# Substitutions in an antibody Fv directed at KhpA

The binder covers a largely helical surface of the bacterial RNA-binding protein KhpA, where a hydrophobic patch lies beside polar residues and exposed arginines. All structures and binding effects described here come from computation rather than experiment.

Target sequence: MEDLIRFIAENLTGDPDSIEVESYERSGTTVYELRVPASDMGRVIGRHGRMAAAIRRVINAAPLAAGQRCILDIEEAA

Starting Fv: VH: QVQLQQSAAELARPGASVKMSCKASGYNFTFYIMHWVKQRPGQGLEWIGYIFPIVEITEYNQNFKDKTTLTADKSSSTAYMQLNSLTSEDSAVYYCARLNVLREDNYWGQGTLVTVSA VL: DIVLTQSPASLAVSLGQRATISCRASESINDDGKPYLNWFQQTPGQPPKLLIYGASKLASGVPARFSGSGSGTDFSLNIHPMEEDDTAMYFCQQEVGEVLTFGGGTKLEIK

The predicted pose of the binder on its target:
């Protein structure tokens, strides 16, 4: 899952070295944190949030073995 | 080796539609944005829009929003562009391209010539 | 949308001399220090070929006589020394946000 999120973000930003993806569990939910530079936030969020919503659909449609709820948090890198 | 192979030239009449293809090889097609670009004879390059296959998102230049439809077939690694309601203004070469402004990974198809004549 | 204005529209340069092509953006395209600008070369009947990415980075296989510079709104492509094979159209291209734009192009010829 982290690799999938990373691949999508790398293609949107064009800068793989500035992308950070981390995960942790919270009450049966897996939380993925995607950190991107401020200048790339527009590409990752998309017009009216369309790109972010589409990414969230893809990660929540992951293989049946996952069964788990996944949250994607998209944040600016420091 | 990355290759973008575009479909053959099209000859069409005003008011018709054409659908052209761009077949990708040498990389994972679904993970990369595919751009489409118009170039009239002796003119500059005009961005039409893109499709991002894995997330199934399309974006259009406002000038092309009612003229074009971008689709992709992930199983065949092929992007498609349909042009509707053709006029002489649509006579151009159309390119598919995988573009990046921060990395050198920039690839262009060979272009598809569309000629619209009465 | 960010408008890219190239100048000159046409340029004739003697062999061995310096050619300079300007690309001006209507608003800044490197707010975080990342210059989102490509330069392409196009010969007649061919698709564009990448010369410079990230405003100043030379693409693999491109001769060192090509160089790019600039930041913010003002960018330049420099060719020195000018060679016969450099006769072509040149385009700048940016992508900041969701919209991709090209400069109007510069025709470069041998004087």
């Amino acid at each position: 899952m982290e690799d999938l999120i990373r691949f999508i973000a790398e293609n949107l930003t064009g800068d793989p070295d500035s992308i950070e993806v981390e995960s942790y569990e919270r009450s049966g939910t897996t939380v993925y944190e995607l950190r991107v530079p401020a200048s790339d936030m527009g590409r990752v969020i998309g017009r009216h949030g369309r790109m972010a919503a589409a990414i969230r659909r893809v990660i929540n449609a992951a293989p049946l073995a996952a069964g788990q709820r996944c949250i994607l948090d998209i944040e600016e890198a420091a | 080796q990355v290759q973008l192979q575009q479909s053959a030239a099209e000859l069409a009449r005003p008011g018709a539609s054409v659908k052209m293809s761009c077949k990708a090889s040498g990389y994972n097609f679904t993970f990369y944005i595919m751009h489409w670009v118009k170039q009239r004879p002796g003119q500059g390059l005009e961005w039409i829009g893109y499709i991002f296959p894995i997330v199934e998102i399309t974006e259009y230049n406002q000038n092309f929003k009612d003229k074009t439809t971008l689709t992709a077939d992930k199983s065949s690694s092929t992007a498609y562009m349909q042009l509707n309601s053709l006029t002489s203004e649509d006579s151009a070469v159309y390119y598919c391209a995988r573009l990046n402004v921060l990395r050198e990974d920039n690839y262009w198809g060979q272009g598809t010539l569309v000629t619209v004549s009465a | 949308d960010i408008v890219l204005t190239q100048s000159p529209a046409s340029l004739a340069v003697s062999l061995g001399q310096r050619a300079t092509i300007s690309c001006r953006a209507s608003e800044s395209i490197n707010d975080d220090g990342k210059p989102y600008l490509n330069w392409f070369q196009q010969t007649p009947g061919q698709p564009p070929k990448l010369l410079i990415y990230g405003a100043s980075k030379l693409a693999s296989g491109v001769p060192a006589r090509f160089s790019g510079s600039g930041s913010g709104t003002d960018f330049s492509l420099n060719i020195h020394p000018m060679e016969e094979d450099d006769t072509a159209m040149y385009f700048c291209q940016q992508e900041v946000g969701e919209v991709l734009t090209f400069g109007g192009g510069t025709k470069l010829e041998i004087k």

Heavy- and light-chain residues carry the prefixes H: and L:, and target residues carry none. Numbering is sequential along each chain. Each design is built on and compared with the reference, the best design up to that point, which is initially the starting Fv.

## 1. H:V55I

Binding-wise, the H:V55I variant is predicted to be impaired. In the reference, this CDR-H2 valine rests against helical residues I8, A54 and I55. The isoleucine variant cannot be placed reliably on the target, so its contacts are unknown, but the site may lack room for another carbon. Valine stays.

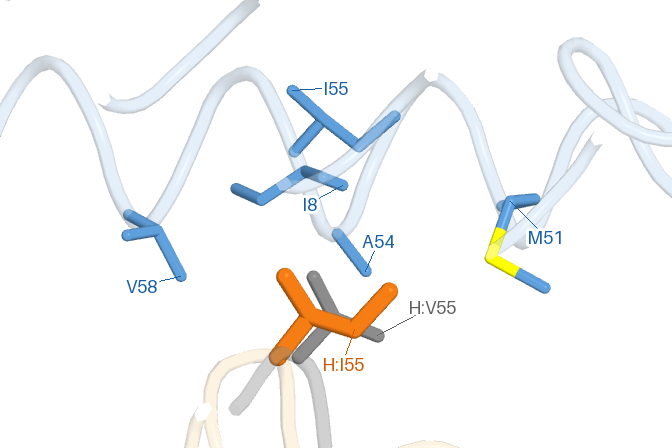
H:V55I near I8, A54 and I55, with the old side chain in gray, the new one in orange and target residues in blue. Dashes in these pictures mark polar contacts in a single prediction; the text goes by what most predictions agree on, which may be fewer bonds.

## 2. H:I57W, H:T58E and H:E59Y

The interaction between the target and the H:I57W/H:T58E/H:E59Y variant is predicted to suffer. In CDR-H2, H:I57 lies against R50, M51 and A54, the H:T58 backbone hydrogen-bonds to R50, and H:E59 forms a salt bridge with that arginine. The variant's binding mode is uncertain. Added bulk and the displaced negative charge are both plausible causes, and all three substitutions are dropped.

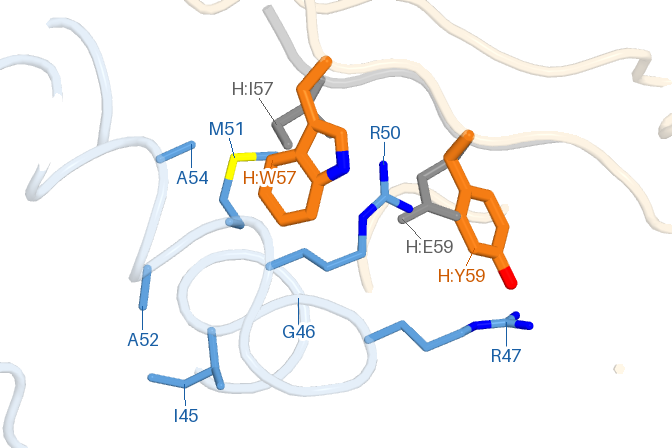
H:I57W and H:E59Y near R47, R50, M51 and A54, with the variant laid onto the earlier design's pose.

## 3. L:D32N and L:E98D

In the presence of L:D32N and L:E98D, predicted binding appears enhanced. Position 32 in CDR-L1 trades its hydrogen bond to S39 for contact with P37, while L:D31 gains a bond to S39 but sits near the like-charged D40. In CDR-L3, the shorter L:D98 gives up the R47 salt bridge and only grazes R43.

These contacts do not readily explain the gain, although removing a charge near an acidic part of the target may help. The pair enters the reference.

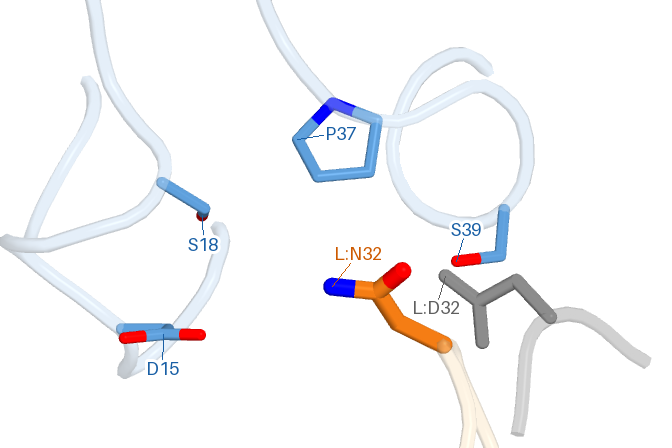
L:D32N with D15, S18, P37 and S39.

## 4. H:Y32N and H:I33P

The H:Y32N/H:I33P variant is probably a worse binder, according to the prediction. Both CDR-H1 residues engage N11 in the reference, the tyrosine by packing and the isoleucine through a backbone hydrogen bond. No dependable pose emerges for the variant. Asparagine offers less surface, and proline constrains the loop and lacks a backbone NH, so either could be responsible. Neither is kept.

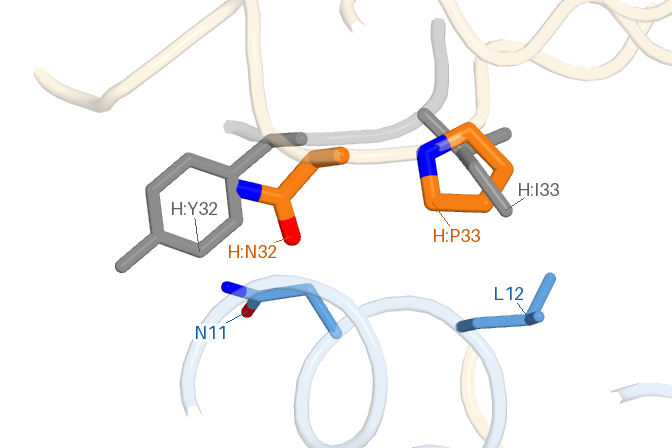
H:Y32N and H:I33P beside N11 and L12.

## 5. H:I54L

Binding-wise, the H:I54L variant is computed to be impaired. Leucine still touches I8, but the rest of CDR-H2 rearranges its contacts. H:V55 leaves I8 and M51 for V58, H:F52 loses N11, and H:Y50 and H:F52 reach M51. The two side chains are isomers, so the loss suggests that branching matters here. Isoleucine stays.

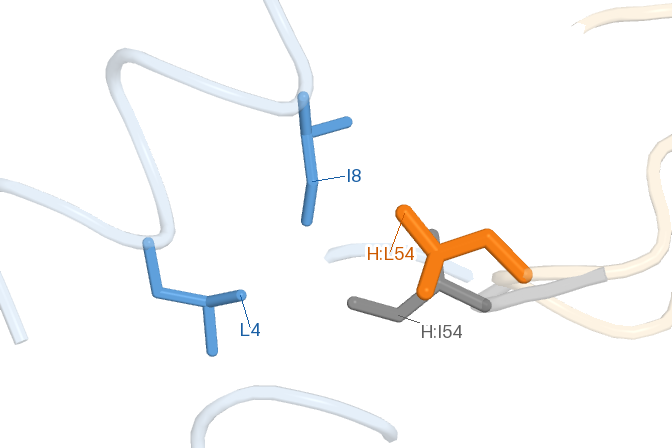
H:I54L beside L4 and I8.

## 6. L:N32D

The modelled interaction between the target and the L:N32D variant suffers. Asparagine lies against P37, whereas restoring aspartate leaves the complex poorly defined. Since L:D98 is still present, this reversal isolates a benefit of L:N32, perhaps that a neutral amide avoids repulsion from D15 or D40. The reference is unchanged.

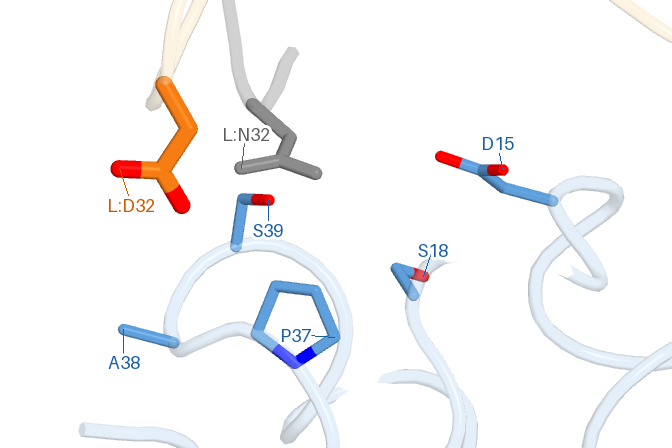
L:N32D with D15, P37, A38 and S39.

## 7. L:E95D

In the presence of L:E95D, binding appears enhanced in the model. This CDR-L3 position keeps its backbone hydrogen bond to R43 and adds a salt bridge, and the L:V96 backbone also bonds to R43. Elsewhere, packing against N11 passes from H:Y32 to H:I33. The shorter side chain probably positions its carboxylate better for the arginine. L:D95 joins the reference.

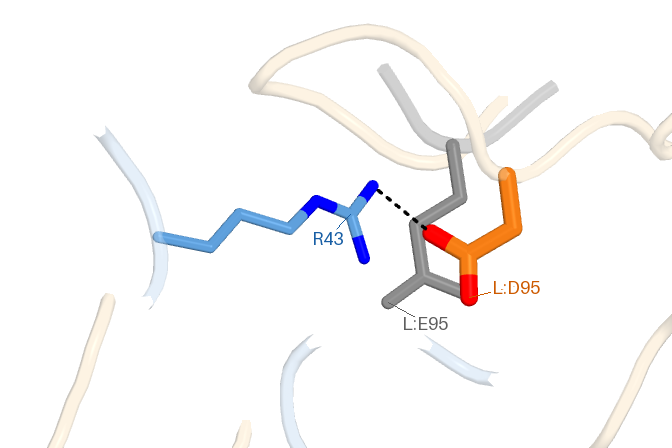
L:E95D beside R43.

## 8. H:F31V, H:Y32E and H:I57Y

The H:F31V/H:Y32E/H:I57Y variant is expected to be a much worse binder. In the reference, both CDR-H1 rings lie against F7, the H:F31 backbone bonds to N11, and H:I57 covers R50, M51 and A54. The variant has no reliable placement. It strips aromatic surface from one loop, introduces a charge there and adds bulk to another, so the cause cannot be assigned. The set is discarded.

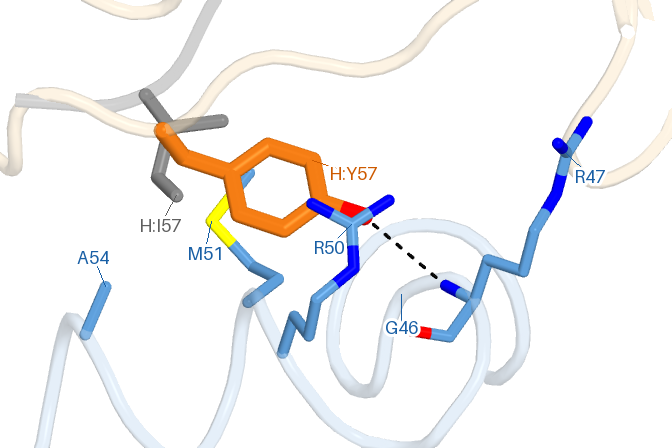
H:I57Y with R47, R50, M51 and A54.

## 9. H:I57L

Binding-wise, the H:I57L variant is predicted to be impaired. Leucine keeps R50 and M51 but loses A54, and neighboring side chains exchange contacts around N11 and M51. In this pose, leucine seems to fit the helix less completely than isoleucine. The reference retains H:I57.

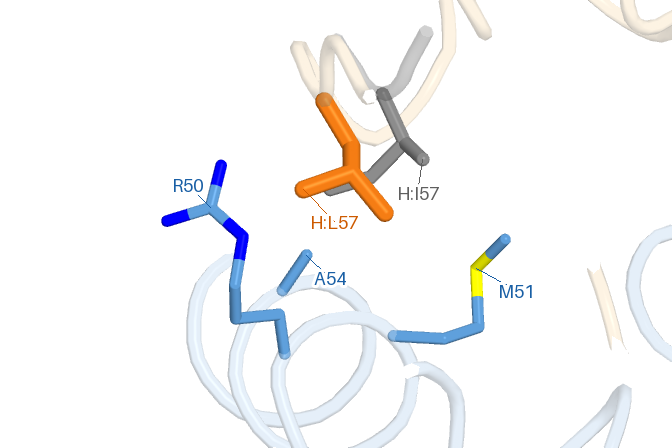
H:I57L with R50, M51 and A54.

## 10. L:D31Q

The interaction between the target and the L:D31Q variant is predicted to benefit. The CDR-L1 aspartate hydrogen-bonds to S39 but places a negative charge near D40. Glutamine simply rests against S39, and relief of the repulsion probably outweighs the lost bond. L:Q31 is carried forward.

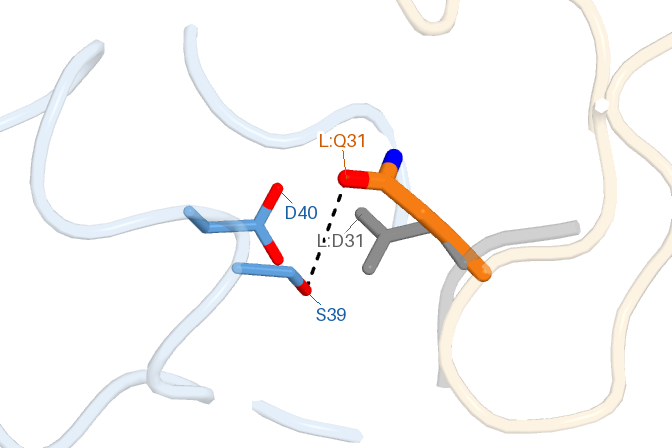
L:D31Q beside S39 and D40.

## 11. H:F31G, H:I57L and L:G97N

In the presence of H:F31G, H:I57L and L:G97N, computed binding appears enhanced. The pose shifts. H:G31 keeps the backbone bond to N11, while H:N28 takes up contact with F7. H:Y32 now hydrogen-bonds to N11, and H:I33 moves from N11 to L12. H:L57 reaches R50, M51 and also A54, which it misses in design 9. In CDR-L3, L:N97 loses the glycine's backbone bond to R43 and only brushes G42, G46 and R47.

Removing the phenyl ring may let CDR-H1 settle differently, but no single substitution can be credited. All three enter the reference.

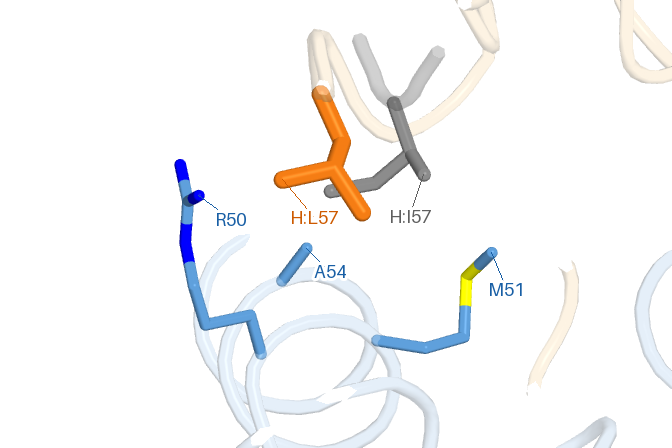
H:I57L alongside R50, M51 and A54.

## 12. H:E56D and H:N100I

The H:E56D/H:N100I variant is probably a worse binder by this prediction. Either acid at CDR-H2 position 56 makes only marginal contact with R57. In CDR-H3, H:N100 hydrogen-bonds to R43 and the T13 backbone, which an isoleucine side chain cannot do. H:V101 and L:Y36 gain contacts with R43, but packing on M51 and A54 thins. The lost polar bonds are the likelier cause, though this is not isolated. Both substitutions are dropped.

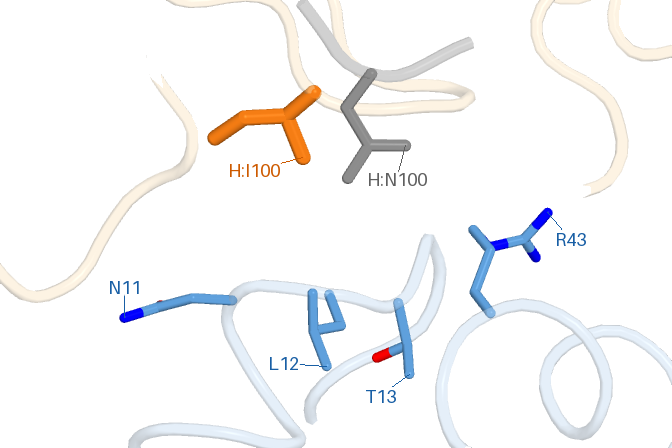
H:N100I with N11, T13 and R43.

## 13. H:Y32I

Binding-wise, the H:Y32I variant is predicted to be severely impaired. Tyrosine both packs against N11 and hydrogen-bonds to it, whereas isoleucine scarcely reaches it. H:N100 also loses its bonds to T13 and R43, and H:I33 leaves M51. The tyrosine therefore seems to support contacts beyond its own, consistent with designs 4 and 8. It stays.

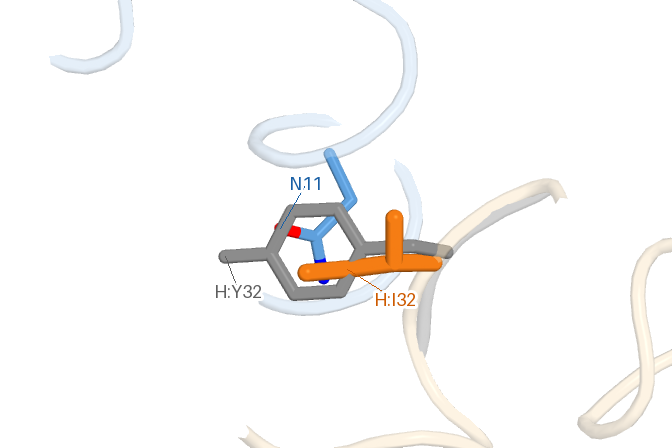
H:Y32I beside N11.

## 14. H:L57W

The computed interaction between the target and the H:L57W variant suffers greatly. Tryptophan keeps R50 and M51 but loses A54, and the pose shifts. Despite new contacts elsewhere, the bond between H:Y32 and N11 breaks, and H:I33 and H:Y50 leave M51. The indole is probably too large for this site, in keeping with the aromatic replacements in designs 2 and 8. Leucine stays.

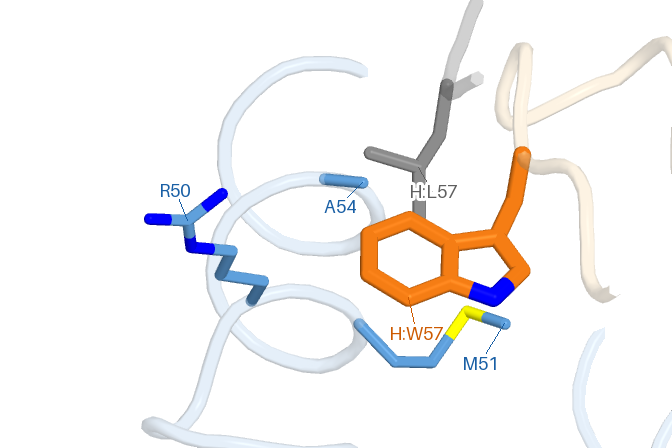
H:L57W with R50, M51 and A54.

## 15. H:I33G, L:Y36K and L:N97D

In the presence of H:I33G, L:Y36K and L:N97D, predicted binding appears greatly diminished. Glycine removes the packing of H:I33 on L12 and M51. In CDR-L1, L:K36 keeps the bond to the S39 backbone but trades contact with R43 for a salt bridge to D40, while L:K34 loses its bonds to S39 and D40. L:D97 settles against G42.

The new salt bridge thus only replaces an existing one, and the lost packing may account for the decline. None of the three is kept.

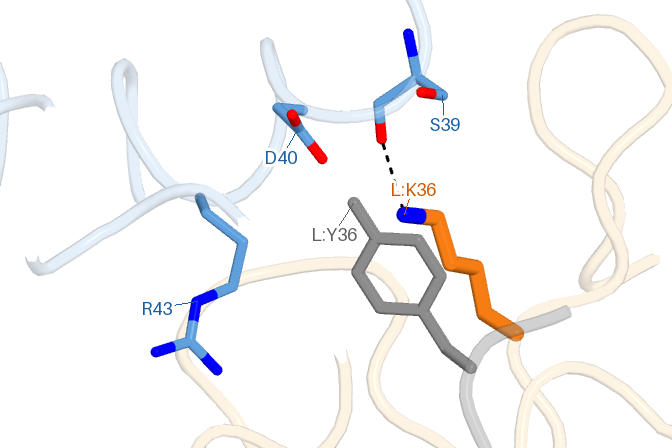
L:Y36K with S39, D40 and R43.

## 16. H:I54L, L:Q31K and L:V99T

The H:I54L/L:Q31K/L:V99T variant is expected to be a much worse binder. H:L54 keeps F7 and I8 but loses L4. L:K31 gives up S39 and finds no stable partner, while CDR-L3 position 99 still lies against R47. H:I33 also leaves L12 and M51, and H:Y50 leaves M51. H:I54L is unfavorable alone in design 5 and may contribute again, but the individual shares are unresolved. The reference stands.

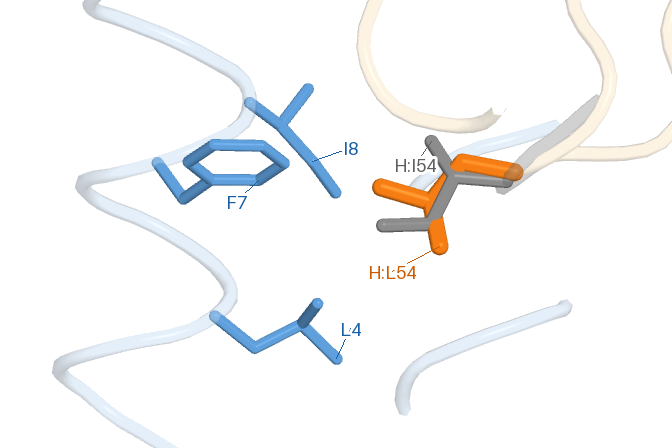
H:I54L with L4, F7 and I8.

## 17. H:N100E, L:K34R and L:D95E

Binding-wise, the H:N100E/L:K34R/L:D95E variant is modelled as severely impaired. H:E100 loses the asparagine's bonds to T13 and R43, and H:L102 leaves both residues. L:R34 retains S39 but not the D40 salt bridge. L:E95 keeps a salt bridge to R43 but loses its backbone bond. Each side chain is longer than the one it replaces, which may disturb a closely fitted polar network. The set is discarded.

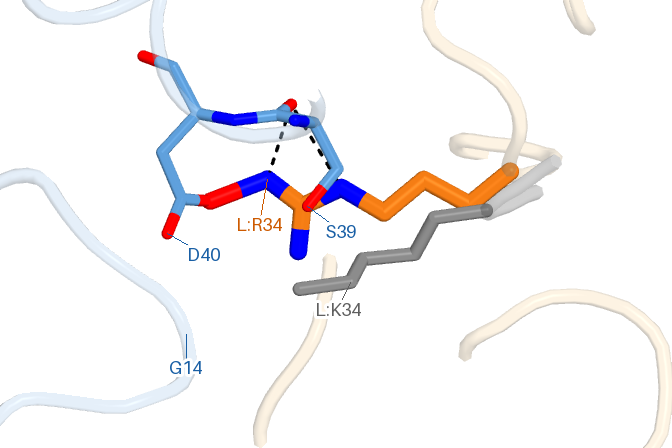
L:K34R with G14, S39 and D40.

## The best design and what the target favors

Design 11 is the best overall, with a confidently modelled interface and far better predicted binding than the starting Fv. It carries H:F31G, H:I57L, L:D31Q, L:D32N, L:E95D, L:G97N and L:E98D.

Final Fv: VH: QVQLQQSAAELARPGASVKMSCKASGYNFTGYIMHWVKQRPGQGLEWIGYIFPIVELTEYNQNFKDKTTLTADKSSSTAYMQLNSLTSEDSAVYYCARLNVLREDNYWGQGTLVTVSA VL: DIVLTQSPASLAVSLGQRATISCRASESINQNGKPYLNWFQQTPGQPPKLLIYGASKLASGVPARFSGSGSGTDFSLNIHPMEEDDTAMYFCQQDVNDVLTFGGGTKLEIK

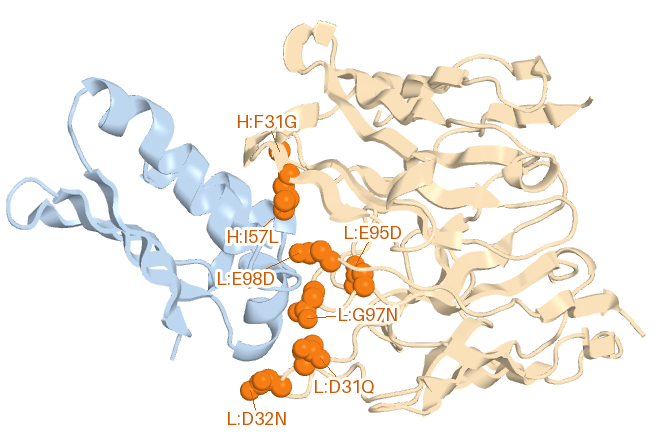
The whole final complex, with the target in pale blue, the binder in pale orange and side chains that differ from the start as orange spheres.

On the hydrophobic patch formed by L4, F7, I8, L12, M51, A54, I55 and V58, the predictions favor closely fitted nonpolar side chains. H:I33, H:Y50 and H:F52 meet at M51, flanked by isoleucine at H:54 and valine at H:55. H:57 suits a medium aliphatic residue, with leucine favored only alongside the other substitutions of design 11.

At the polar edge, the predictions favor tyrosine at H:32 against N11 and, less certainly, asparagine at H:100 linking T13 and R43. Acids face the arginines, with aspartates at L:95 and L:98 pairing with R43, and H:E59 with R47 and R50. Near S39 and D40, neutral amides are preferred at L:31 and L:32, while L:K34 supplies the countercharge and L:Y36 spans S39 and R43.

The predictions argue against extra bulk at H:55 or H:57, leucine at H:54, acids at L:31 or L:32, and replacing H:Y32. Even conservative substitutions call for care, since a single methylene or a moved branch changes the predicted binding to this surface.